Antibody variants against a DUF6388 family protein from Yersiniaceae

Target sequence: MKTRQEYFAAARQQFTDNNPHLVRSIEHDATLHAHHIGMSVNDFCQEKVTEAFVKNLRTMGNDTVVTVLNMMEPNSEFRRAALIQYYEEMANSIGISLSDYLIENNISL

Starting antibody Fv, with each chain numbered sequentially: VH: QVQLQESGAGLVKPSETLSLTCGVAGGSKRLYVNSWIRQPPGKGLEWIGEINYRGSTNYNPSLKSRVTISVDTSKSQFSLKLSSVTAADTAVYYCARLELQEDPAFFGWYWGQGTLVTVSS VL: DIQMTQSPSILSASVGDRVTITCRASQSINLWLAWYQQKPGKAPTLVIYDVFELHSGVPSRFSGTESGTEFTLTISSLQPDDFATYYCQQHYDRPLTFGQGTKLEIK

Predicted structure:
């Protein structure tokens, strides 16, 4: 089972691998424009790729973390464990138990 | 769309109780937490505590013995009482609200404008 | 308690500069990190939540990154409106804690 950051990094890499024309377009824009705004070409590319990736995740589901875990963890037991950890964090952020969070949001694990 | 407004006395005598109220306009009926945060003049931000939509409270351990946060649902308000104040409690006090947005799922973050409370003889 | 340590405390820069502010958490916070901007006499306003997500209405020159327990806020081309104090905040566990702040000043 990966960490949250590792799941996101894998999803971002898959996004770039699946969108070569977008990545090439971003790289071209970077060679023309990055230095005008004081950025290295690489930093410009990384920023724009991340922006596009997050935007794409929002079109795929209601919750970007849930979307990434469903996409990037094929092992059902590891995926369930990672989702439980996330939902525990969500429940804690608003001061309720995991079971209450799952019931109030109609979530089945 | 959610609006928060602090109210209460701006001057409190040492050893007395600081009392503030936050009015909440709009917002979700569930899956939220309302907080108090303070900032001494020229200094950083300190979380005081919170009360969630079920009435459950959590307080900063550094203030826990002196803090009470409560809610009046009929007036859409929540309150802060800080007992036994000293000059060290002089700060701008903010109310804040965190809502879990269900579609899409993310946190909505709302702050009041803040109100200065001075502890002075 | 989770301690948030910001650097630098004061950053002097000119309009058009690229600036980076760093925040380090004393333990893992699983991307539960927000950045706030505060101007004198005003409440803090949310810039970024969940490390990467721009709050509604925030210009695209703001961005966030992470590496383990180290988080950064970057402004790619500084504008006059960006001179302010910036705070990071974790909301992974209680008590909720803020960095001590970074004052971004005009050079």
């Amino acid at each position: 089972m990966k960490t949250r950051q590792e799941y996101f990094a894998a999803a971002r890499q898959q996004f770039t691998d699946n969108n070569p024309h977008l990545v090439r377009s971003i790289e071209h824009d970077a060679t023309l424009h990055a230095h005008h705004i004081g950025m290295s070409v690489n930093d410009f590319c990384q920023e724009k790729v991340t922006e596009a990736f997050v935007k794409n995740l929002r079109t795929m589901g209601n919750d970007t973390v849930v979307t990434v875990l469903n996409m990037m963890e094929p092992n059902s037991e590891f995926r369930r464990a990672a989702l439980i950890q996330y939902y525990e964090e969500m429940a804690n952020s608003i001061g309720i138990s995991l079971s209450d969070y799952l019931i109030e949001n109609n979530i089945s694990l | 769309q959610v609006q928060l407004q602090e109210s209460g006395a701006g001057l409190v005598k040492p050893s007395e109780t600081l009392s503030l109220t936050c009015g909440v306009a709009g917002g979700s009926k569930r899956l939220y937490v309302n907080s108090w945060i303070r900032q001494p003049p020229g200094k950083g931000l300190e979380w005081i505590g919170e009360i969630n939509y079920r009435g459950s409270t959590n307080y900063n351990p550094s203030l826990k013995s002196r803090v009470t946060i409560s809610v009046d649902t009929s007036k859409s308000q929540f309150s802060l009482k800080l007992s036994s104040v000293t000059a060290a409690d002089t700060a701008v006090y903010y109310c804040a609200r965190l809502e879990l947005q269900e579609d899409p799922a993310f946190f909505g973050w709302y702050w009041g404008q803040g109100t200065l409370v001075t502890v002075s003889s | 308690d989770i301690q948030m340590t910001q650097s630098p405390s004061i950053l002097s820069a000119s309009v058009g500069d690229r600036v980076t502010i760093t925040c380090r958490a004393s333990q893992s916070i699983n991307l539960w990190l927000a950045w706030y901007q505060q101007k004198p006499g005003k409440a803090p306003t949310l810039v970024i939540y969940d490390v990467f997500e721009l709050h509604s209405g925030v210009p695209s020159r703001f961005s966030g990154t992470e590496s383990g327990t180290e988080f950064t806020l970057t402004i790619s081309s500084l504008q006059p409106d960006d001179f302010a104090t910036y705070y990071c905040q974790q909301h992974y566990d209680r008590p909720l804690t803020f960095g001590q702040g970074t004052k971004l000043e005009i050079k």

All structures and outcomes here are computed predictions, and none has been tested by experiment.

1. Heavy-chain N58R is a far better predicted binder than the starting design and becomes the running best. The asparagine, in CDR-H2, has no lasting contact with the target, whereas the arginine hydrogen-bonds to both the backbone and the side chain of target N92. Nearby, light-chain D93 gains a hydrogen bond to that residue and light-chain R94 loses its bond to the residue's backbone. Arginine is long and tipped with hydrogen-bond donors, so it probably reaches acceptors that asparagine cannot.

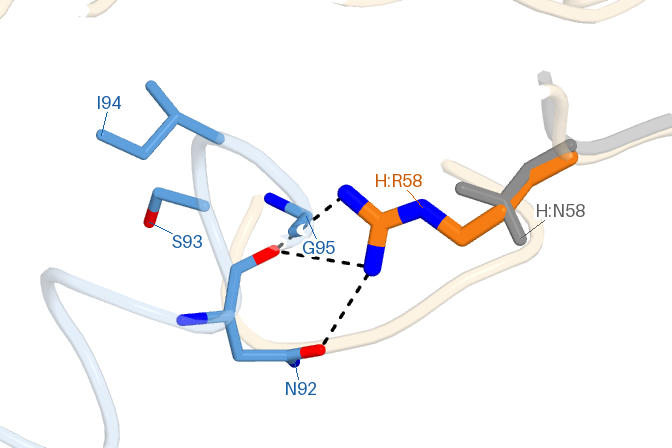
Heavy-chain N58R beside target N92, S93, I94 and G95, with the old side chain in gray, the new one in orange and target residues in blue. Here and below, any dashes link polar atoms that lie close in one sampled model; the text follows the consensus of the predictions, so the two can differ.

2. Heavy-chain R58G gives a far poorer predicted binder, so the arginine stays. Glycine has no side chain to offer, and the hydrogen bonds from this position to target N92 vanish. Light-chain D93 also lets go of that residue, and light-chain N30 stops resting against target E89. Light-chain R94 recovers its bond to the target N92 backbone, apparently a poor substitute. The result supports the idea that reach matters here.

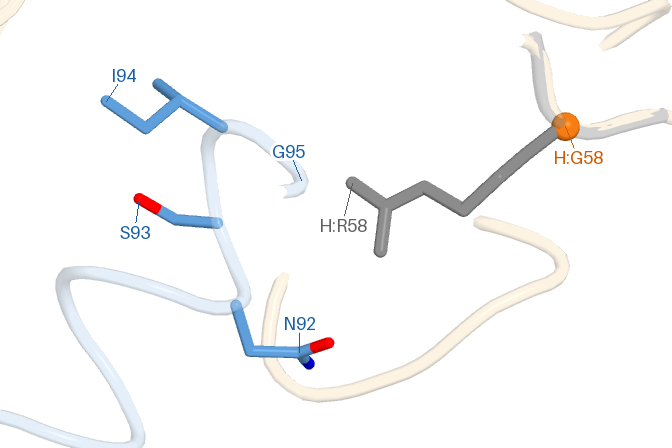
Heavy-chain R58G, shown with target N92, S93, I94 and G95.

3. With heavy-chain V33I, the design is a poorer predicted binder, and valine is kept. Either side chain at this CDR-H1 position lies against target I94, so the differences appear elsewhere. Heavy-chain L100 trades target Y101 for I94, heavy-chain A105 loses its hold on target N62 and D63, and light-chain W32 gains contact with target S93. One reading is that the extra carbon crowds a snug site and displaces CDR-H3.

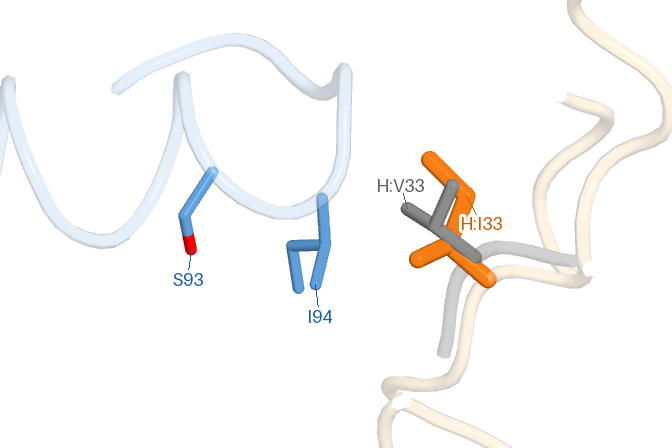
Heavy-chain V33I next to target S93 and I94.

4. Heavy-chain R30K leaves predicted binding about the same, and the running best stands. The CDR-H1 arginine forms a salt bridge with target E104 and a hydrogen bond to its backbone. Lysine keeps the positive charge but only grazes that glutamate. These bonds therefore seem to contribute little, as can happen when water competes well for the same charged groups.

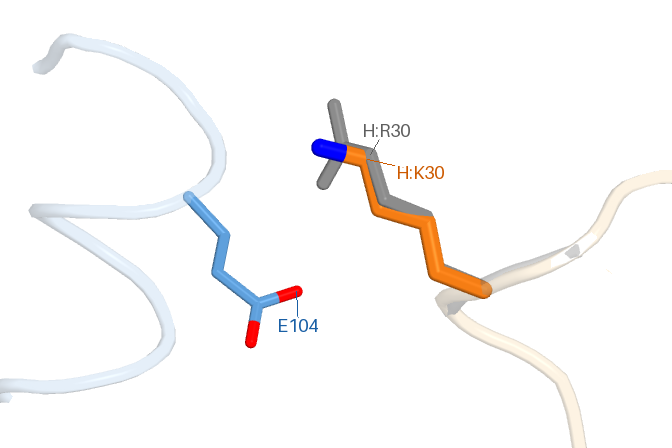
Heavy-chain R30K and target E104.

5. Heavy-chain Y32L is neither a better nor a poorer predicted binder and is not carried forward. The tyrosine, also in CDR-H1, makes only glancing contact with target I94, and leucine does likewise. Exchanging an aromatic ring for a branched aliphatic group presumably matters little when neither is pressed against the target.

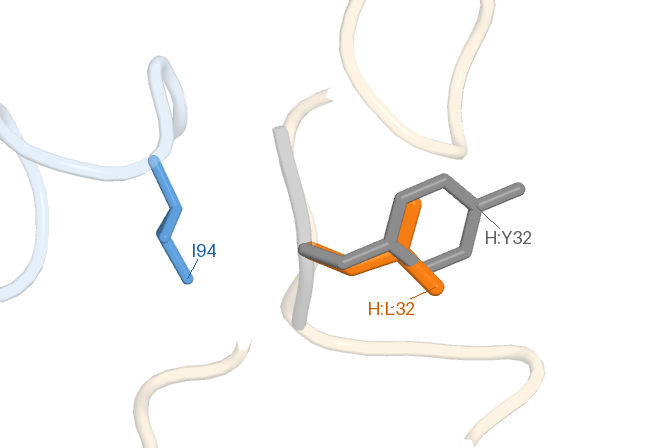
Heavy-chain Y32L alongside target I94.

6. Light-chain H91N yields a comparable predicted binder, and histidine is retained. In this comparison both residues, in CDR-L3, merely brush target S93. Heavy-chain L100 loses its contact with target Y101 without evident cost, which suggests that this loss alone does not account for the outcome of variant 3.

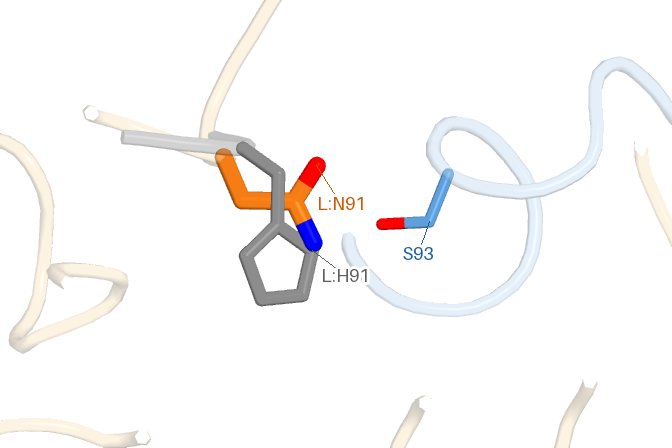
Light-chain H91N with target S93.

7. For light-chain L54Q, predicted binding is essentially unchanged, so leucine remains. This CDR-L2 position lies at the fringe of the interface, just within reach of target R58. Glutamine could in principle accept a hydrogen bond from an arginine, but it engages the target no more than leucine does. Suitable chemistry helps only when distance and direction also suit.

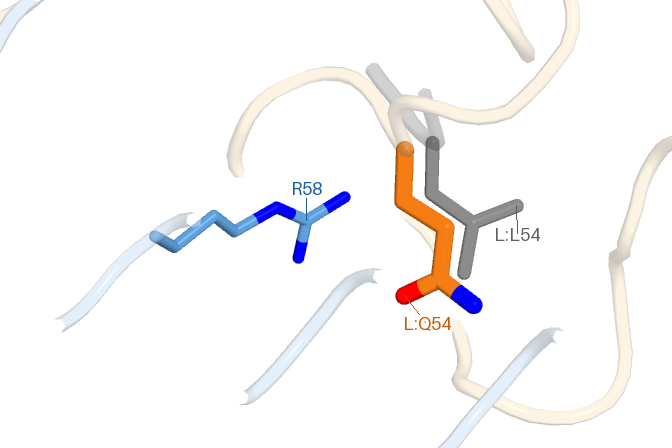
Light-chain L54Q near target R58.

8. Heavy-chain N52T is about as good a predicted binder as the running best, which stays in place. The CDR-H2 asparagine hydrogen-bonds to the backbone of target I94 and G95, where a helix gives way to a loop. The shorter threonine only skims those residues, while light-chain Y49 gains a hydrogen bond to target R58. The gain may offset the loss, or the original bonds may be worth little; this variant cannot separate the two.

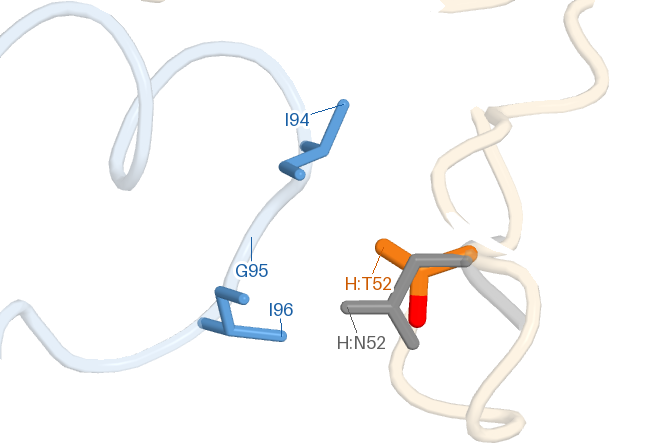
Heavy-chain N52T beside target I94, G95 and I96.

9. Heavy-chain Y53S makes no appreciable difference to predicted binding and is set aside. The tyrosine in CDR-H2 lies against target I96 and E104 and hydrogen-bonds to the latter, while the small serine finds no stable partner. Heavy-chain R54 also stops packing against target D100, and heavy-chain R30 picks up a hydrogen bond to target N105. The contacts do not readily explain why losing the ring costs so little.

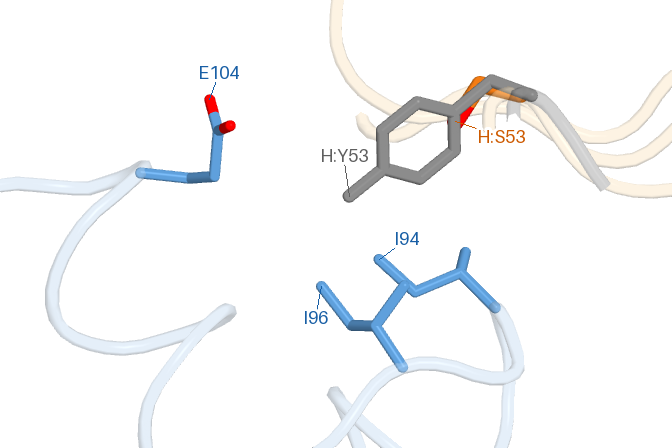
Heavy-chain Y53S, shown with target I94, I96 and E104.

10. Heavy-chain R54D is a far poorer predicted binder, and arginine is kept. In the running best, this CDR-H2 residue rests on target D100 and forms salt bridges with target D100 and E104. With aspartate the complex cannot be placed reliably, so no new contacts can be described. The likely cause is electrostatic: a short, negative side chain gives up the salt bridges and would face an acidic patch that repels it.

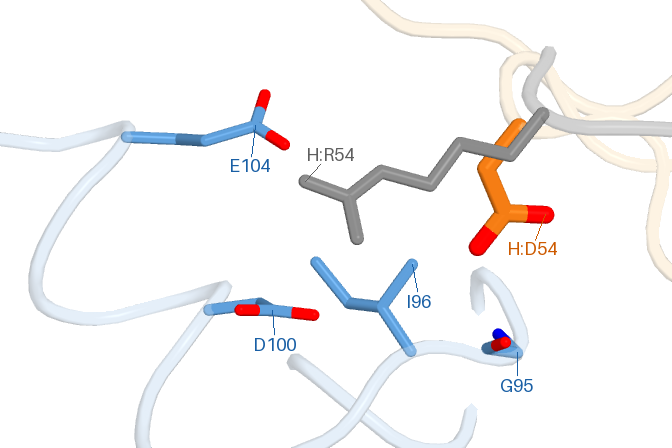
Heavy-chain R54D laid onto the earlier design's pose, with target G95, I96, D100 and E104.

11. Heavy-chain F107R comes out as a similar predicted binder and is not adopted. The CDR-H3 phenylalanine nestles against target M90, S93 and I94, whereas arginine forms a salt bridge with target D63. Heavy-chain A105 loses target N62 and D63, and heavy-chain L100 moves from target Y101 to I94. Light-chain W32 and F52 gain contact with target S93 and F8, respectively. The new charge pair and packing may roughly repay what is lost.

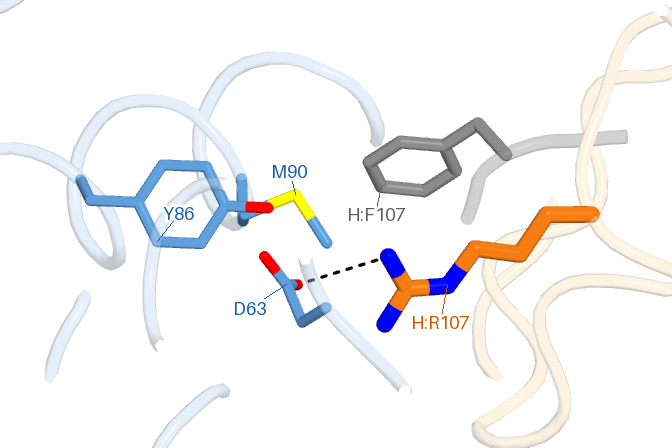
Heavy-chain F107R with target D63, Y86 and M90, the old binder laid onto the new pose.

12. With heavy-chain Y32E, predicted binding holds level, and tyrosine stays. Glutamate gives up the faint contact with target I94 and finds no replacement. Around it, heavy-chain R30 exchanges its salt bridge to target E104 for a hydrogen bond to target N105, while heavy-chain Y53 and R54 gain packing against target I94 and I96, respectively. As in variant 4, that salt bridge looks dispensable.

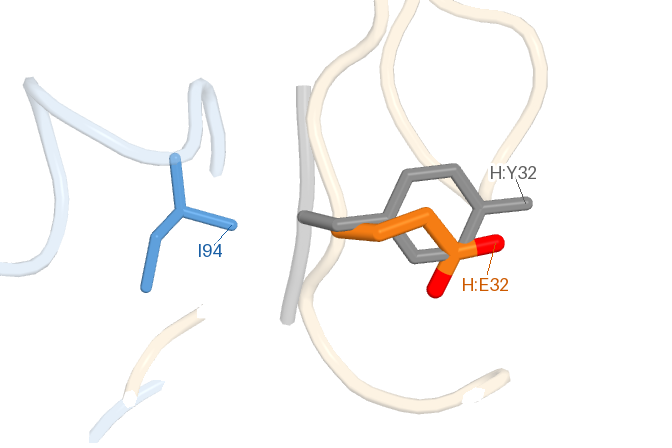
Heavy-chain Y32E and target I94.

13. Heavy-chain Y32K is a roughly equivalent predicted binder, leaving the running best as it is. Lysine, like tyrosine, only grazes target I94, and heavy-chain R54 gains contact with target I96. Aromatic, aliphatic, acidic and basic residues all fare alike at heavy-chain position 32, which suggests that the target hardly senses this side chain.

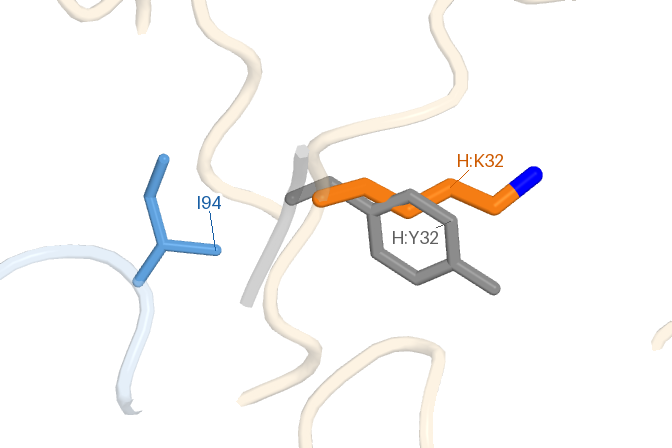
Heavy-chain Y32K next to target I94.

14. Heavy-chain A105S has little effect on predicted binding, so alanine remains. Both residues, in CDR-H3, sit against target D63 and make a backbone-to-backbone hydrogen bond with target N62. Such a bond can survive a side-chain change as long as the loop keeps its shape. The added hydroxyl appears to fit without finding a useful partner.

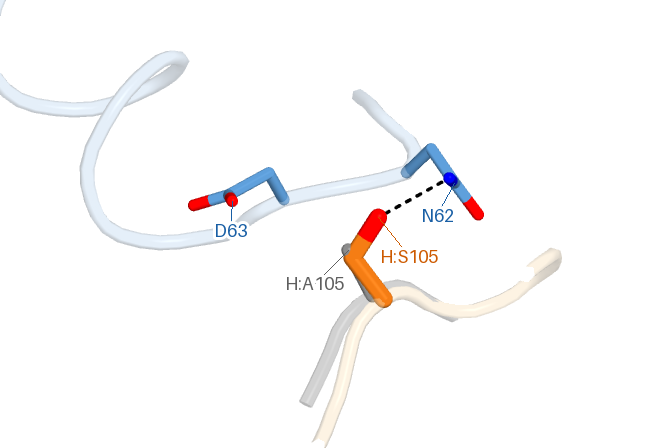
Heavy-chain A105S beside target N62 and D63.

15. Light-chain E53F produces a better predicted binder and joins heavy-chain N58R in the running best. The CDR-L2 glutamate forms a salt bridge with target R58. Phenylalanine gives that up and instead lies against target V54, R58 and T64. Valine, the methyl group of threonine and the long stem of arginine all offer nonpolar surface, and covering it with a ring is plausibly worth more than the charge pair.

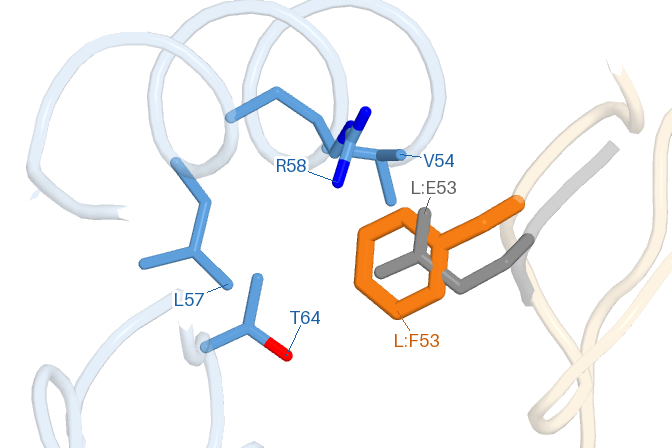
Light-chain E53F, shown with target V54, L57, R58 and T64.

16. Heavy-chain A105G is on a par with the new running best as a predicted binder and is not kept. The backbone hydrogen bond to target N62 disappears, and glycine is left in only slight contact with target D63, Y86, M90 and Y101. Light-chain W32 gains packing against target S93. Glycine may let the loop settle differently, and the lost bond does not seem essential.

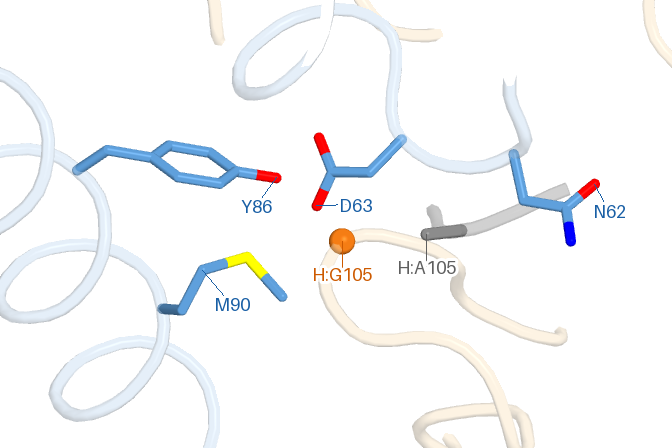
Heavy-chain A105G near target N62, D63, Y86 and M90.

17. Light-chain L31F leaves the design a comparable predicted binder, and leucine is retained. Both side chains, in CDR-L1, rest against target R4, Q5 and F8. Light-chain Y92 gains a backbone hydrogen bond to target N92, while light-chain R94 loses its packing against target S93. The larger ring reaches no new target residue, so leucine probably covers this patch well enough.

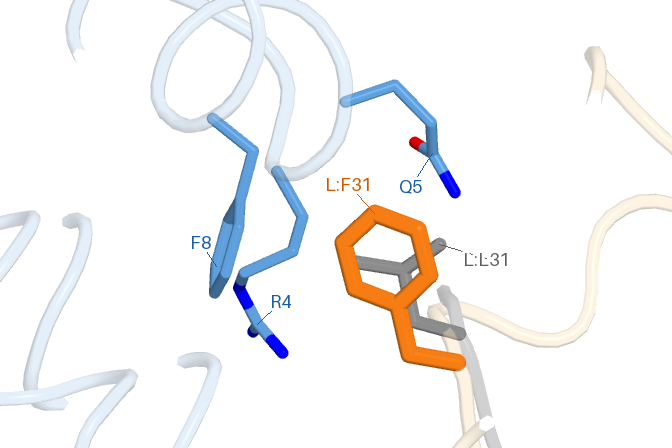
Light-chain L31F alongside target R4, Q5 and F8.

The overall best design carries heavy-chain N58R and light-chain E53F. It is a far better predicted binder than the start, and its interface is modelled with confidence.

Its sequence: VH: QVQLQESGAGLVKPSETLSLTCGVAGGSKRLYVNSWIRQPPGKGLEWIGEINYRGSTRYNPSLKSRVTISVDTSKSQFSLKLSSVTAADTAVYYCARLELQEDPAFFGWYWGQGTLVTVSS VL: DIQMTQSPSILSASVGDRVTITCRASQSINLWLAWYQQKPGKAPTLVIYDVFFLHSGVPSRFSGTESGTEFTLTISSLQPDDFATYYCQQHYDRPLTFGQGTKLEIK

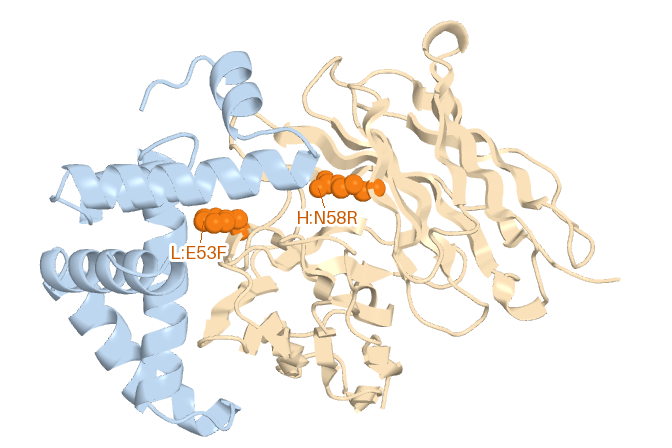
The whole final complex, with the target in pale blue, the binder in pale orange and the side chains that differ from the start as orange spheres.

For this target, the predictions most clearly favor arginine at two CDR-H2 positions. Heavy-chain R58 supplies the reach and the donors to bond with target N92, and heavy-chain R54 sets a positive charge against target D100 and E104. At light-chain position 53 they favor an aromatic ring over an acid, spread across target V54, R58 and T64.

The modelled interface also places light-chain W32 and heavy-chain F107 on the target's helical surface from Y86 to I94, although the former is never varied and the latter tolerates arginine. Either leucine or phenylalanine serves at light-chain position 31. Heavy-chain positions 30, 32, 52, 53 and 105 and light-chain positions 54 and 91 accept the changes tried, each made singly, even where hydrogen bonds are lost.

The predictions argue against an acid at heavy-chain position 54, against a short or absent side chain at heavy-chain position 58, and against enlarging heavy-chain V33 to isoleucine where it meets target I94.